# Antibody interface swaps against a Terriglobia alpha/beta superfamily enzyme

The target is a hydrolase or acyltransferase of the alpha/beta superfamily from Terriglobia, possibly a single domain of it. The site spans the end of a helix, the loop that follows, a second helical segment and the N-terminal strands.

Target sequence: MIETLNGVQLYFEIHGTGDPLVLLHGFGGCSQDWAPLTADWAAHFQLIIPDMRGHGRSDILSQPFRHTDAAADISALLDRVGAGAFKGLGVSGGGNVLLHLATRQPERVKAMVLVSATSYFPAQARPIMRRYPESLSDQ

Starting antibody Fv: VH: QVQLQQSGAELVRPGASVTLSCKASGYTYNAYNIHWVKQTPVHGLEWIGTIFRASGNAAYNQKFKGKAILTAGKSSSTAYMELRSLTSEDSAVYYCTGRENSIYYWGQGTLVTVSA VL: DVVMTQTPLSLPVSLGDQASISCRSSQSHVPGNTYFAVHWYLQKPGQSPNLLIYKNSNRASGVPDRFSGSGSGTDFTLKISRVEAEDLGVYFCSQKYMQKLTFGGGTKLEIK

Predicted complex (target, then binder):
Amino acid sequence: MIETLNGVQLYFEIHGTGDPLVLLHGFGGCSQDWAPLTADWAAHFQLIIPDMRGHGRSDILSQPFRHTDAAADISALLDRVGAGAFKGLGVSGGGNVLLHLATRQPERVKAMVLVSATSYFPAQARPIMRRYPESLSDQ
Amino acid sequence: QVQLQQSGAELVRPGASVTLSCKASGYTYNAYNIHWVKQTPVHGLEWIGTIFRASGNAAYNQKFKGKAILTAGKSSSTAYMELRSLTSEDSAVYYCTGRENSIYYWGQGTLVTVSA
Amino acid sequence: DVVMTQTPLSLPVSLGDQASISCRSSQSHVPGNTYFAVHWYLQKPGQSPNLLIYKNSNRASGVPDRFSGSGSGTDFTLKISRVEAEDLGVYFCSQKYMQKLTFGGGTKLEIK
């Protein structure tokens, strides 16, 4: 799906139904980084999986990337998908984007999981996410 | 149970502005959305826009951009719609509507009459 | 831009008749996708719209079982198996996509 948000065309995927769970990739990544987990987690959550600005199928940047701009994009995306409150999972730069969103809209963020070890992302992130789907639903 | 209580009827002159209110009560969570809808005999029901309480952002039907301004109180349960530069075409019944779970709630409507 | 085309615009009936109202979306619903849902409302004179059917086929609380909804893809139908006097009024279909609402033009159910 593609929508223009804050003047930027953003690509995103929505999978499953239930409580909203936002998945933010790390810098240099894209929404496809979550593909190994999508089927399992979509059984428990409505997964909202964007390509952040300047990444994947989203518009390229004309200005340097700013976490606050990306957070505003995620806020606008959540508005448009009808997700009021949400749970988030962010990897490295995606984690920093979630933190910016949480400080601006603290009542909207029900829970967050932040994975700071970005150099290990594909291998370490996948096992961690598979191990904790219930903890994300209960936070 | 959710209830949406709208402000009373308005009689206004062309060129003026008016602000309508929609007070929401009974929501389990304060991150809800309020949609505004215009009703006339000619056009039926038309979506004006949606105010997103969680972010304070609004989305608009392109037809109503510049005509309608949607806001919500940060700590209040009230949503607002300002209608600007009123003409006789703005005479209508205006509804607010919102959802919790599978239940859709409508306000009682506010009649706006624009008359010289 | 989604357009909901509702037919007929006027539906004269006798009490006890079956009634059928059609709504067509310009945007196709993906099979098994719950993102697209058509809702049906009844508006009686002087009242706000009242929900009858949500998510294509689910009756709202307190709605008699003579009301049924069906459809998928672009084509959706509301049926009333036996029209009663309390059923008279204007019926609207609606759709919500990415928090944008779209309404059908309405169908006035009235006595012949």

All structures and outcomes here come from computation, and none from experiment. Numbering runs sequentially along each chain, and binder residues are marked heavy or light.

In the starting model, heavy Phe52 rests against target Asp79, while heavy Ser55 and Asn57 hydrogen-bond to it. CDR-H1 meets target Gly84, Ala85, Glu107 and Lys110, and CDR-L3 lies across target Met1 and Arg80 to Gly82. Each step is compared with the working design, the best so far.

## Step 1: heavy A31F + F52I

Heavy A31F + F52I ranks far lower and is dropped. Heavy Ala31 originally touches target Gly84, and heavy Phe52 target Asp79, but the variant cannot be placed reliably. Crowding against the target loop or loss of the CDR-H2 ring could each be responsible.

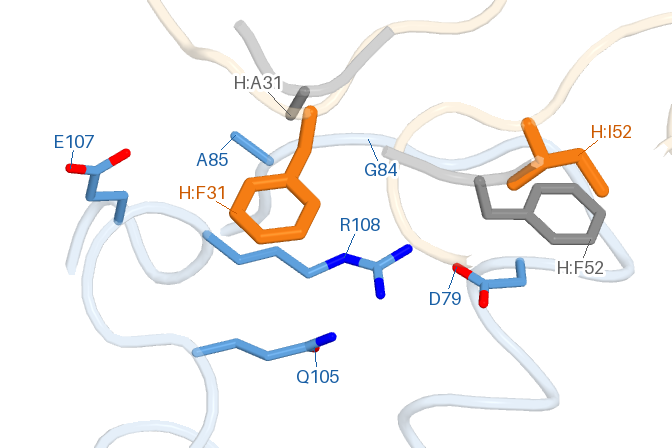
Heavy A31F + F52I near target Asp79, Gly84 and Ala85, with old side chains gray, new ones orange and target residues blue. The close-ups each come from a single predicted structure, whose polar contacts are dashed; a bond that most other predictions lack is treated as absent in the text.

## Step 2: heavy F52W

The calculation strongly disfavors heavy F52W, so phenylalanine stays. Its contact with target Asp79 gives way to an uncertain arrangement of the complex. Since tryptophan is also aromatic, the size or shape of the ring probably matters here.

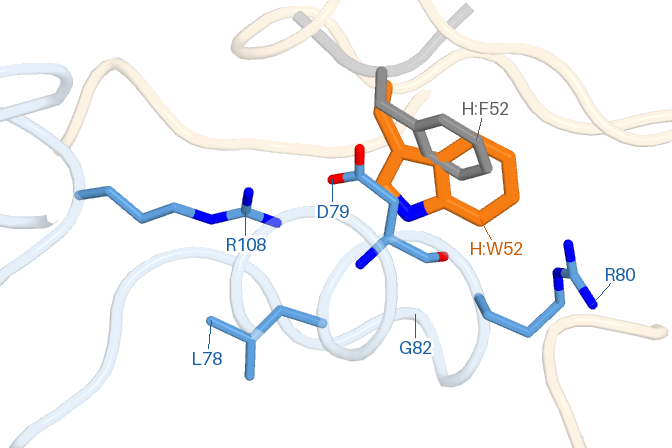
Heavy F52W beside target Asp79, Arg80 and Arg108.

## Step 3: heavy A54G + light M98K

Heavy A54G + light M98K comes out far behind in the prediction and is discarded. Beforehand, heavy Ala54 leans on target Arg108, and light Met98 lies among target Met1, Glu3, Phe12, Arg80 and Val81. No dependable model emerges afterward. Glycine may loosen CDR-H2, and lysine brings charge to a partly hydrophobic patch.

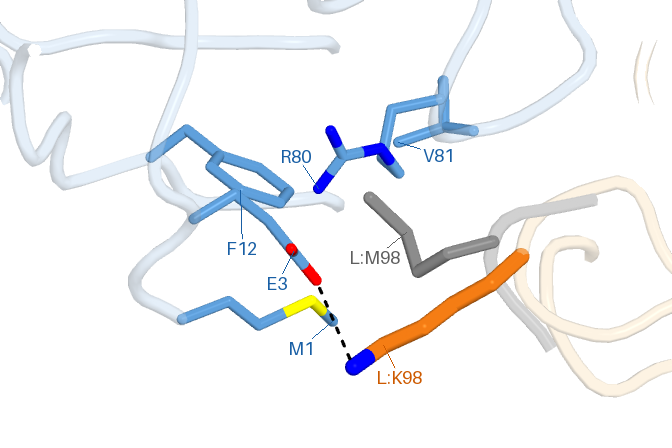
Light M98K among target Met1, Phe12, Arg80 and Val81.

## Step 4: light Y97H + Q99T

Light Y97H + Q99T ranks about level, leaving the working design unchanged. Light His97 loses the tyrosine's contact with target Met1. Light Thr99 still touches target Arg80 but lacks the backbone hydrogen bond to it. CDR-L1 may compensate, as light Asn33 reaches target Met1 and light Thr34 pairs its backbone with that of target Ile14.

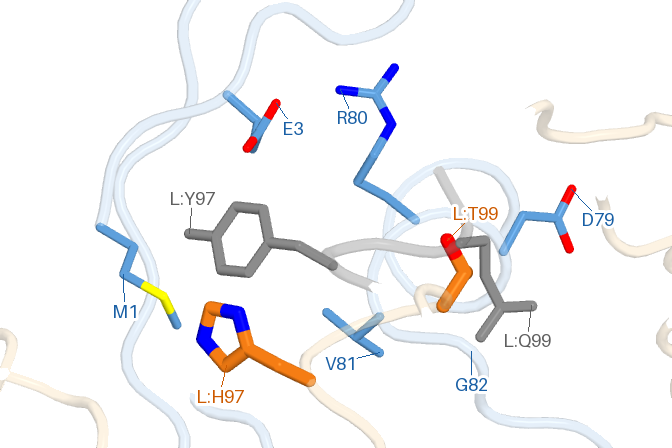
Light Y97H + Q99T near target Met1, Arg80 and Gly82.

## Step 5: heavy A54E + light Q99F

Heavy A54E + light Q99F is predicted to be very harmful and is rejected. The original residues meet target Arg108 and target Arg80 and Gly82, respectively, whereas the variant has no trustworthy placement. Glutamate could in principle pair with arginine, but both swaps add bulk that may not fit.

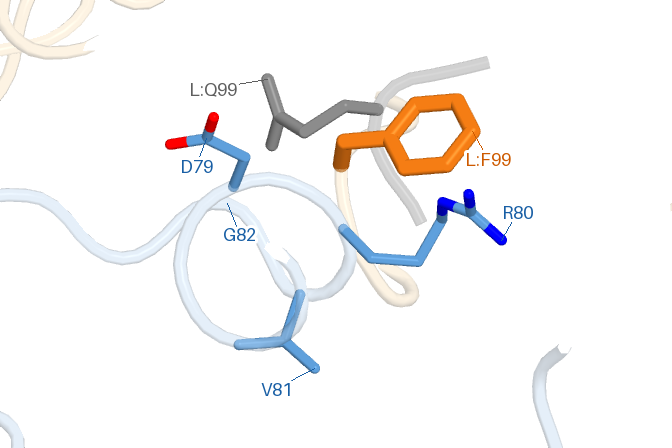
Light Q99F beside target Asp79 to Gly82.

## Step 6: heavy Y29W + light T34V

Heavy Y29W + light T34V is predicted to be harmless, but brings no gain and is not kept. Heavy Trp29 covers target Ala85 and Lys110 as tyrosine does. Light position 34 trades a glancing contact with target Thr17 for one with target Ile14, and light Met98 loses target Glu3. Such small shifts fit the level result.

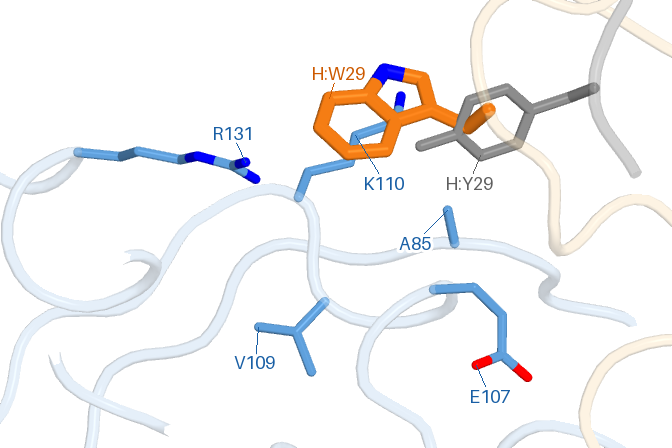
Heavy Y29W near target Ala85, Glu107 and Lys110.

## Step 7: heavy S55I

With heavy S55I the modelled interaction gets much weaker, and serine is retained. Its hydroxyl bonds to target Asp79, which the larger, nonpolar isoleucine side chain cannot do. The variant's position is unresolved, so a lost bond and crowding remain inferences.

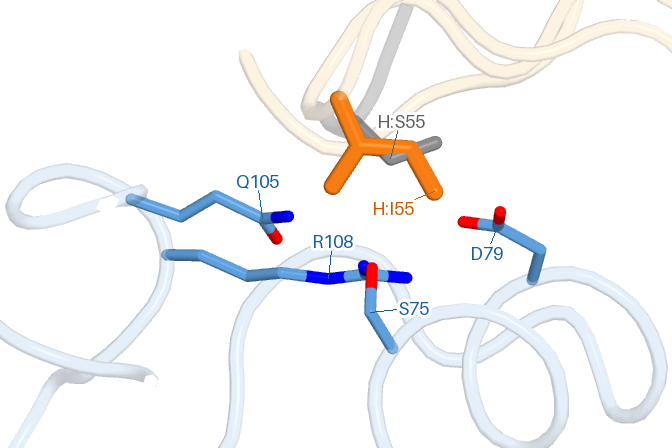
Heavy S55I, overlaid on the earlier design's pose, near target Ser75, Asp79 and Arg108.

## Step 8: heavy N33K

Heavy N33K ranks far lower and is set aside. The asparagine only grazes target Gly82, yet with lysine no convincing complex is found. A position with little contact may still lack room for a long, charged side chain.

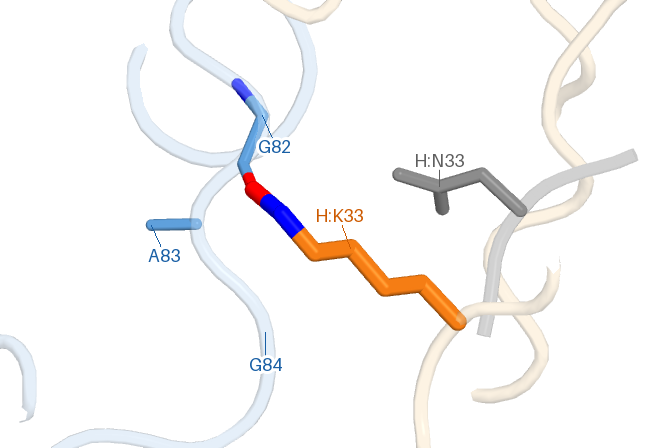
Heavy N33K facing target Gly82, Ala83 and Gly84.

## Step 9: light Q99N

Light Q99N comes out ahead in the prediction and enters the working design. Asparagine keeps the backbone hydrogen bond and contact with target Arg80, gives up target Gly82, and adds a hydrogen bond to the backbone of target Asp79. Heavy Asn30 also settles against target Glu107. Shortening the side chain by one methylene apparently positions its amide better at the helix end.

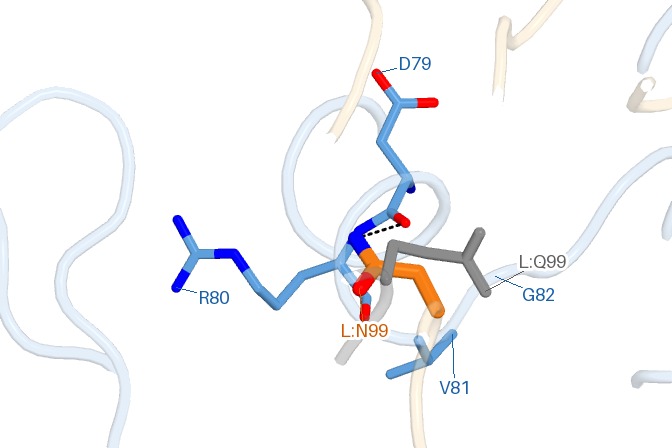
Light Q99N beside target Asp79, Arg80 and Gly82.

## Step 10: heavy N101D + light M98L

The calculation favors heavy N101D + light M98L, and both swaps are carried forward. Light Leu98 loses target Phe12 but remains a nonpolar partner for target Met1, Arg80 and Val81, while light Asn99 gains a hydrogen bond to target Arg80.

Two like-charge pairings also appear. Heavy Asp101 sits near target Asp19, which the asparagine only brushes, and light Lys100 approaches target Arg80. A better CDR-L3 fit may outweigh these, though neither swap is tested alone.

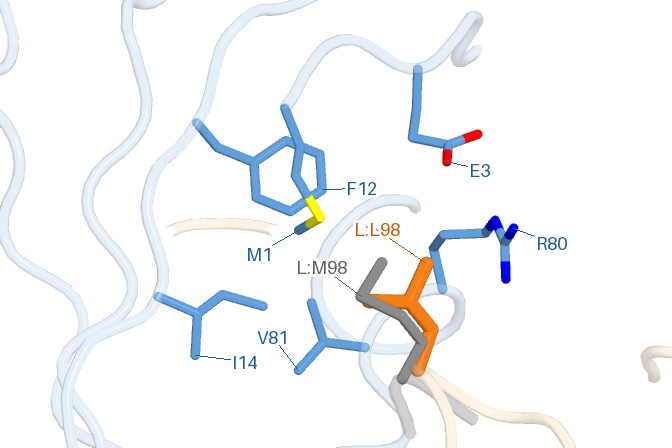
Light M98L among target Met1, Phe12, Arg80 and Val81.

## Step 11: heavy A31V + N57Y

Heavy A31V + N57Y falls far behind in the prediction and is dropped. In the working design, heavy Ala31 shares a backbone hydrogen bond with target Ala85 and touches target Ala85 and Arg108, while valine holds no stable contact. Heavy Tyr57 lies against target Asp79, which the asparagine hardly reaches at this stage.

Light Leu98 gains target Phe12, but heavy Asn30 stops resting on target Glu107 and light Lys96 on target Gly82. The branched valine may displace CDR-H1, although the tyrosine could contribute.

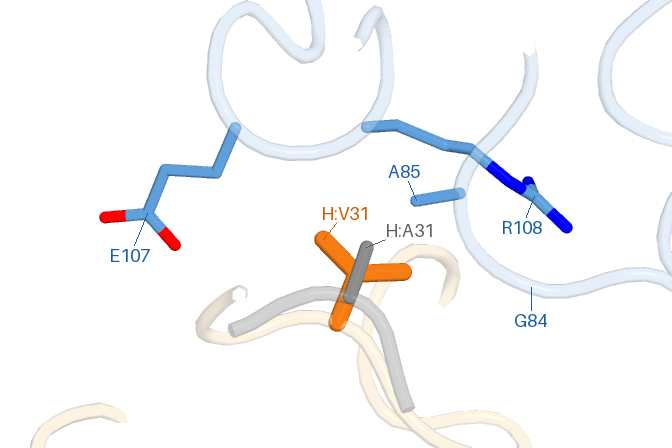
Heavy A31V near target Ala85, Glu107 and Arg108.

## Step 12: light Y35L + L98Y

Light Y35L + L98Y ranks lower and is not adopted. Light Leu35 meets target Met1, Ile14 and Val81, where tyrosine only skims target Ile14 and Gln46. Light Tyr98 leaves target Met1, adds target Phe12 and hydrogen-bonds to target Glu3. Light Thr34 gains target Thr17, and light Lys100 moves clear of target Arg80.

However, light Asn99 loses a hydrogen bond to target Arg80, and light Lys96 loses target Gly82. These contacts at the helix end may matter more than those gained.

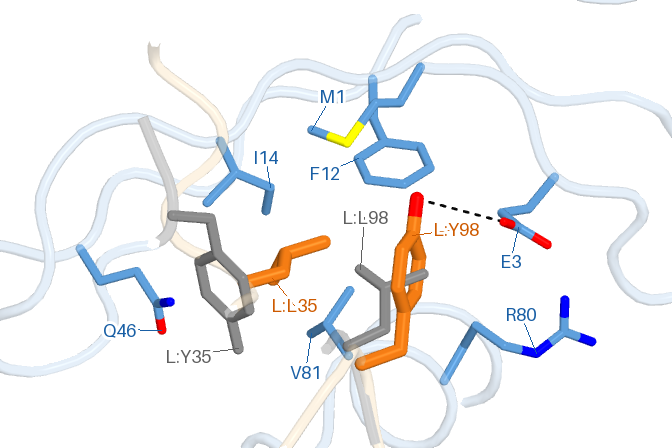
Light Y35L + L98Y among target Met1, Glu3, Ile14 and Val81.

## Step 13: heavy A54D + light P31M

Heavy A54D + light P31M is strongly disfavored by the calculation, and neither swap is kept. Heavy Ala54 contacts target Arg108 and light Pro31 target Met1, but the variant finds no reliable orientation. Aspartate could be repelled by nearby target Asp79, and removing proline could relax CDR-L1.

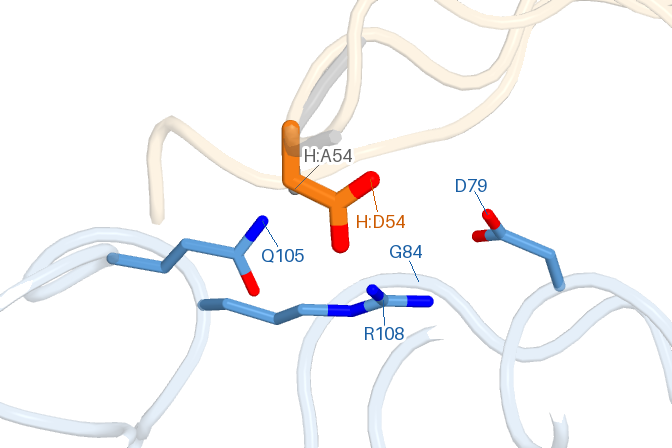
Heavy A54D near target Asp79, Gln105 and Arg108.

## Step 14: light L98K

Light L98K makes the modelled interaction much weaker, so leucine stays. It sits against target Met1, Arg80 and Val81, whereas the lysine variant cannot be positioned with confidence. Burying a positive charge beside arginine is the likely cost, suggesting that lysine alone could account for step 3.

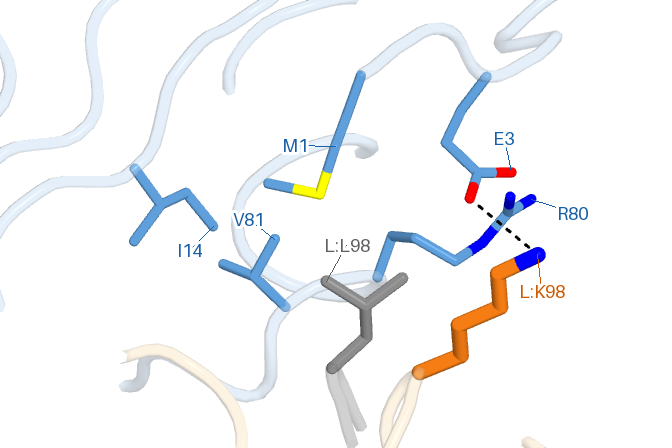
Light L98K beside target Met1, Arg80 and Val81.

## Step 15: heavy Y29R + R99K

Heavy Y29R + R99K ranks higher, and both swaps join the working design. Heavy Arg29 keeps contact with target Lys110, gives up target Ala85 and hydrogen-bonds to the backbone of target Glu107. Heavy Lys99 has no consistent partner, where arginine faintly touches target Thr17. The new bond from a long hydrogen-bond donor is a plausible cause, but the two effects are not separated.

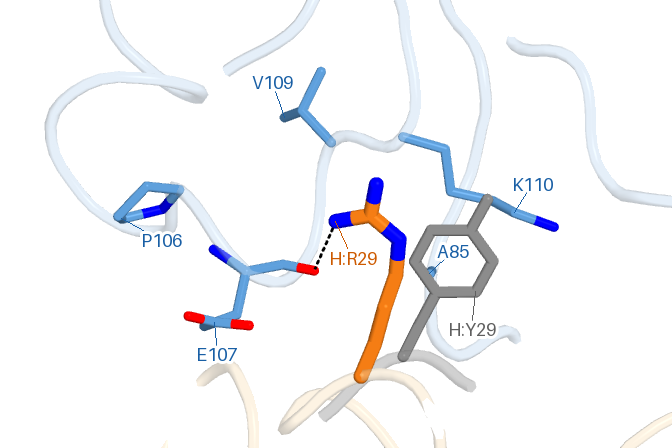
Heavy Y29R near target Ala85, Glu107 and Lys110.

## The resulting design

The best design combines heavy Y29R + R99K + N101D with light M98L + Q99N. It ranks far higher than the start, and its interface is predicted with confidence.

Final sequence: VH: QVQLQQSGAELVRPGASVTLSCKASGYTRNAYNIHWVKQTPVHGLEWIGTIFRASGNAAYNQKFKGKAILTAGKSSSTAYMELRSLTSEDSAVYYCTGKEDSIYYWGQGTLVTVSA VL: DVVMTQTPLSLPVSLGDQASISCRSSQSHVPGNTYFAVHWYLQKPGQSPNLLIYKNSNRASGVPDRFSGSGSGTDFTLKISRVEAEDLGVYFCSQKYLNKLTFGGGTKLEIK

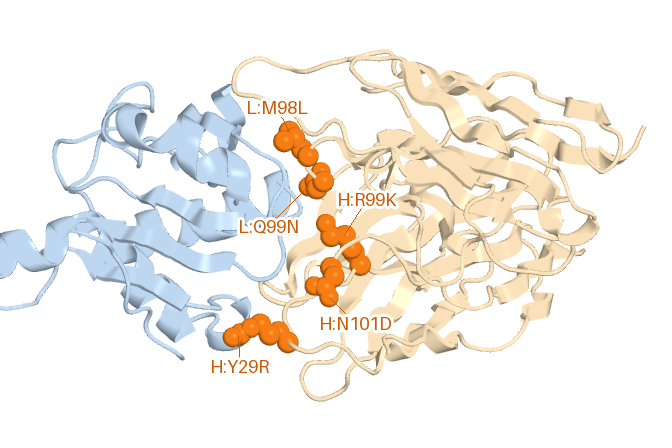
The final complex, with the target pale blue, the binder pale orange and changed side chains as orange spheres.

## What the predictions favor

The modelled interface centers on target Asp79 to Gly82, where compact hydrogen-bonding side chains are favored. Heavy Ser55 and Asn57 bond to target Asp79 beside heavy Phe52. Heavy Asn33 and light Asn99, joined by the longer light Lys96, bond to the backbone of this stretch.

On one flank, the predictions favor a medium-sized nonpolar residue, light Leu98, against target Met1 and Val81, with CDR-L1 bonding to target Ile14 and His15. On the other, small heavy Ala31 and Ala54 fit against target Arg108, while heavy Asn30 and Arg29 engage target Glu107. Heavy position 29 also accepts large aromatic residues.

Single swaps argue against tryptophan at heavy 52, isoleucine at heavy 55, and lysine at heavy 33 or light 98. Paired swaps suggest, less firmly, avoiding bulk at heavy 31 and light 99, and glycine or acidic residues at heavy 54.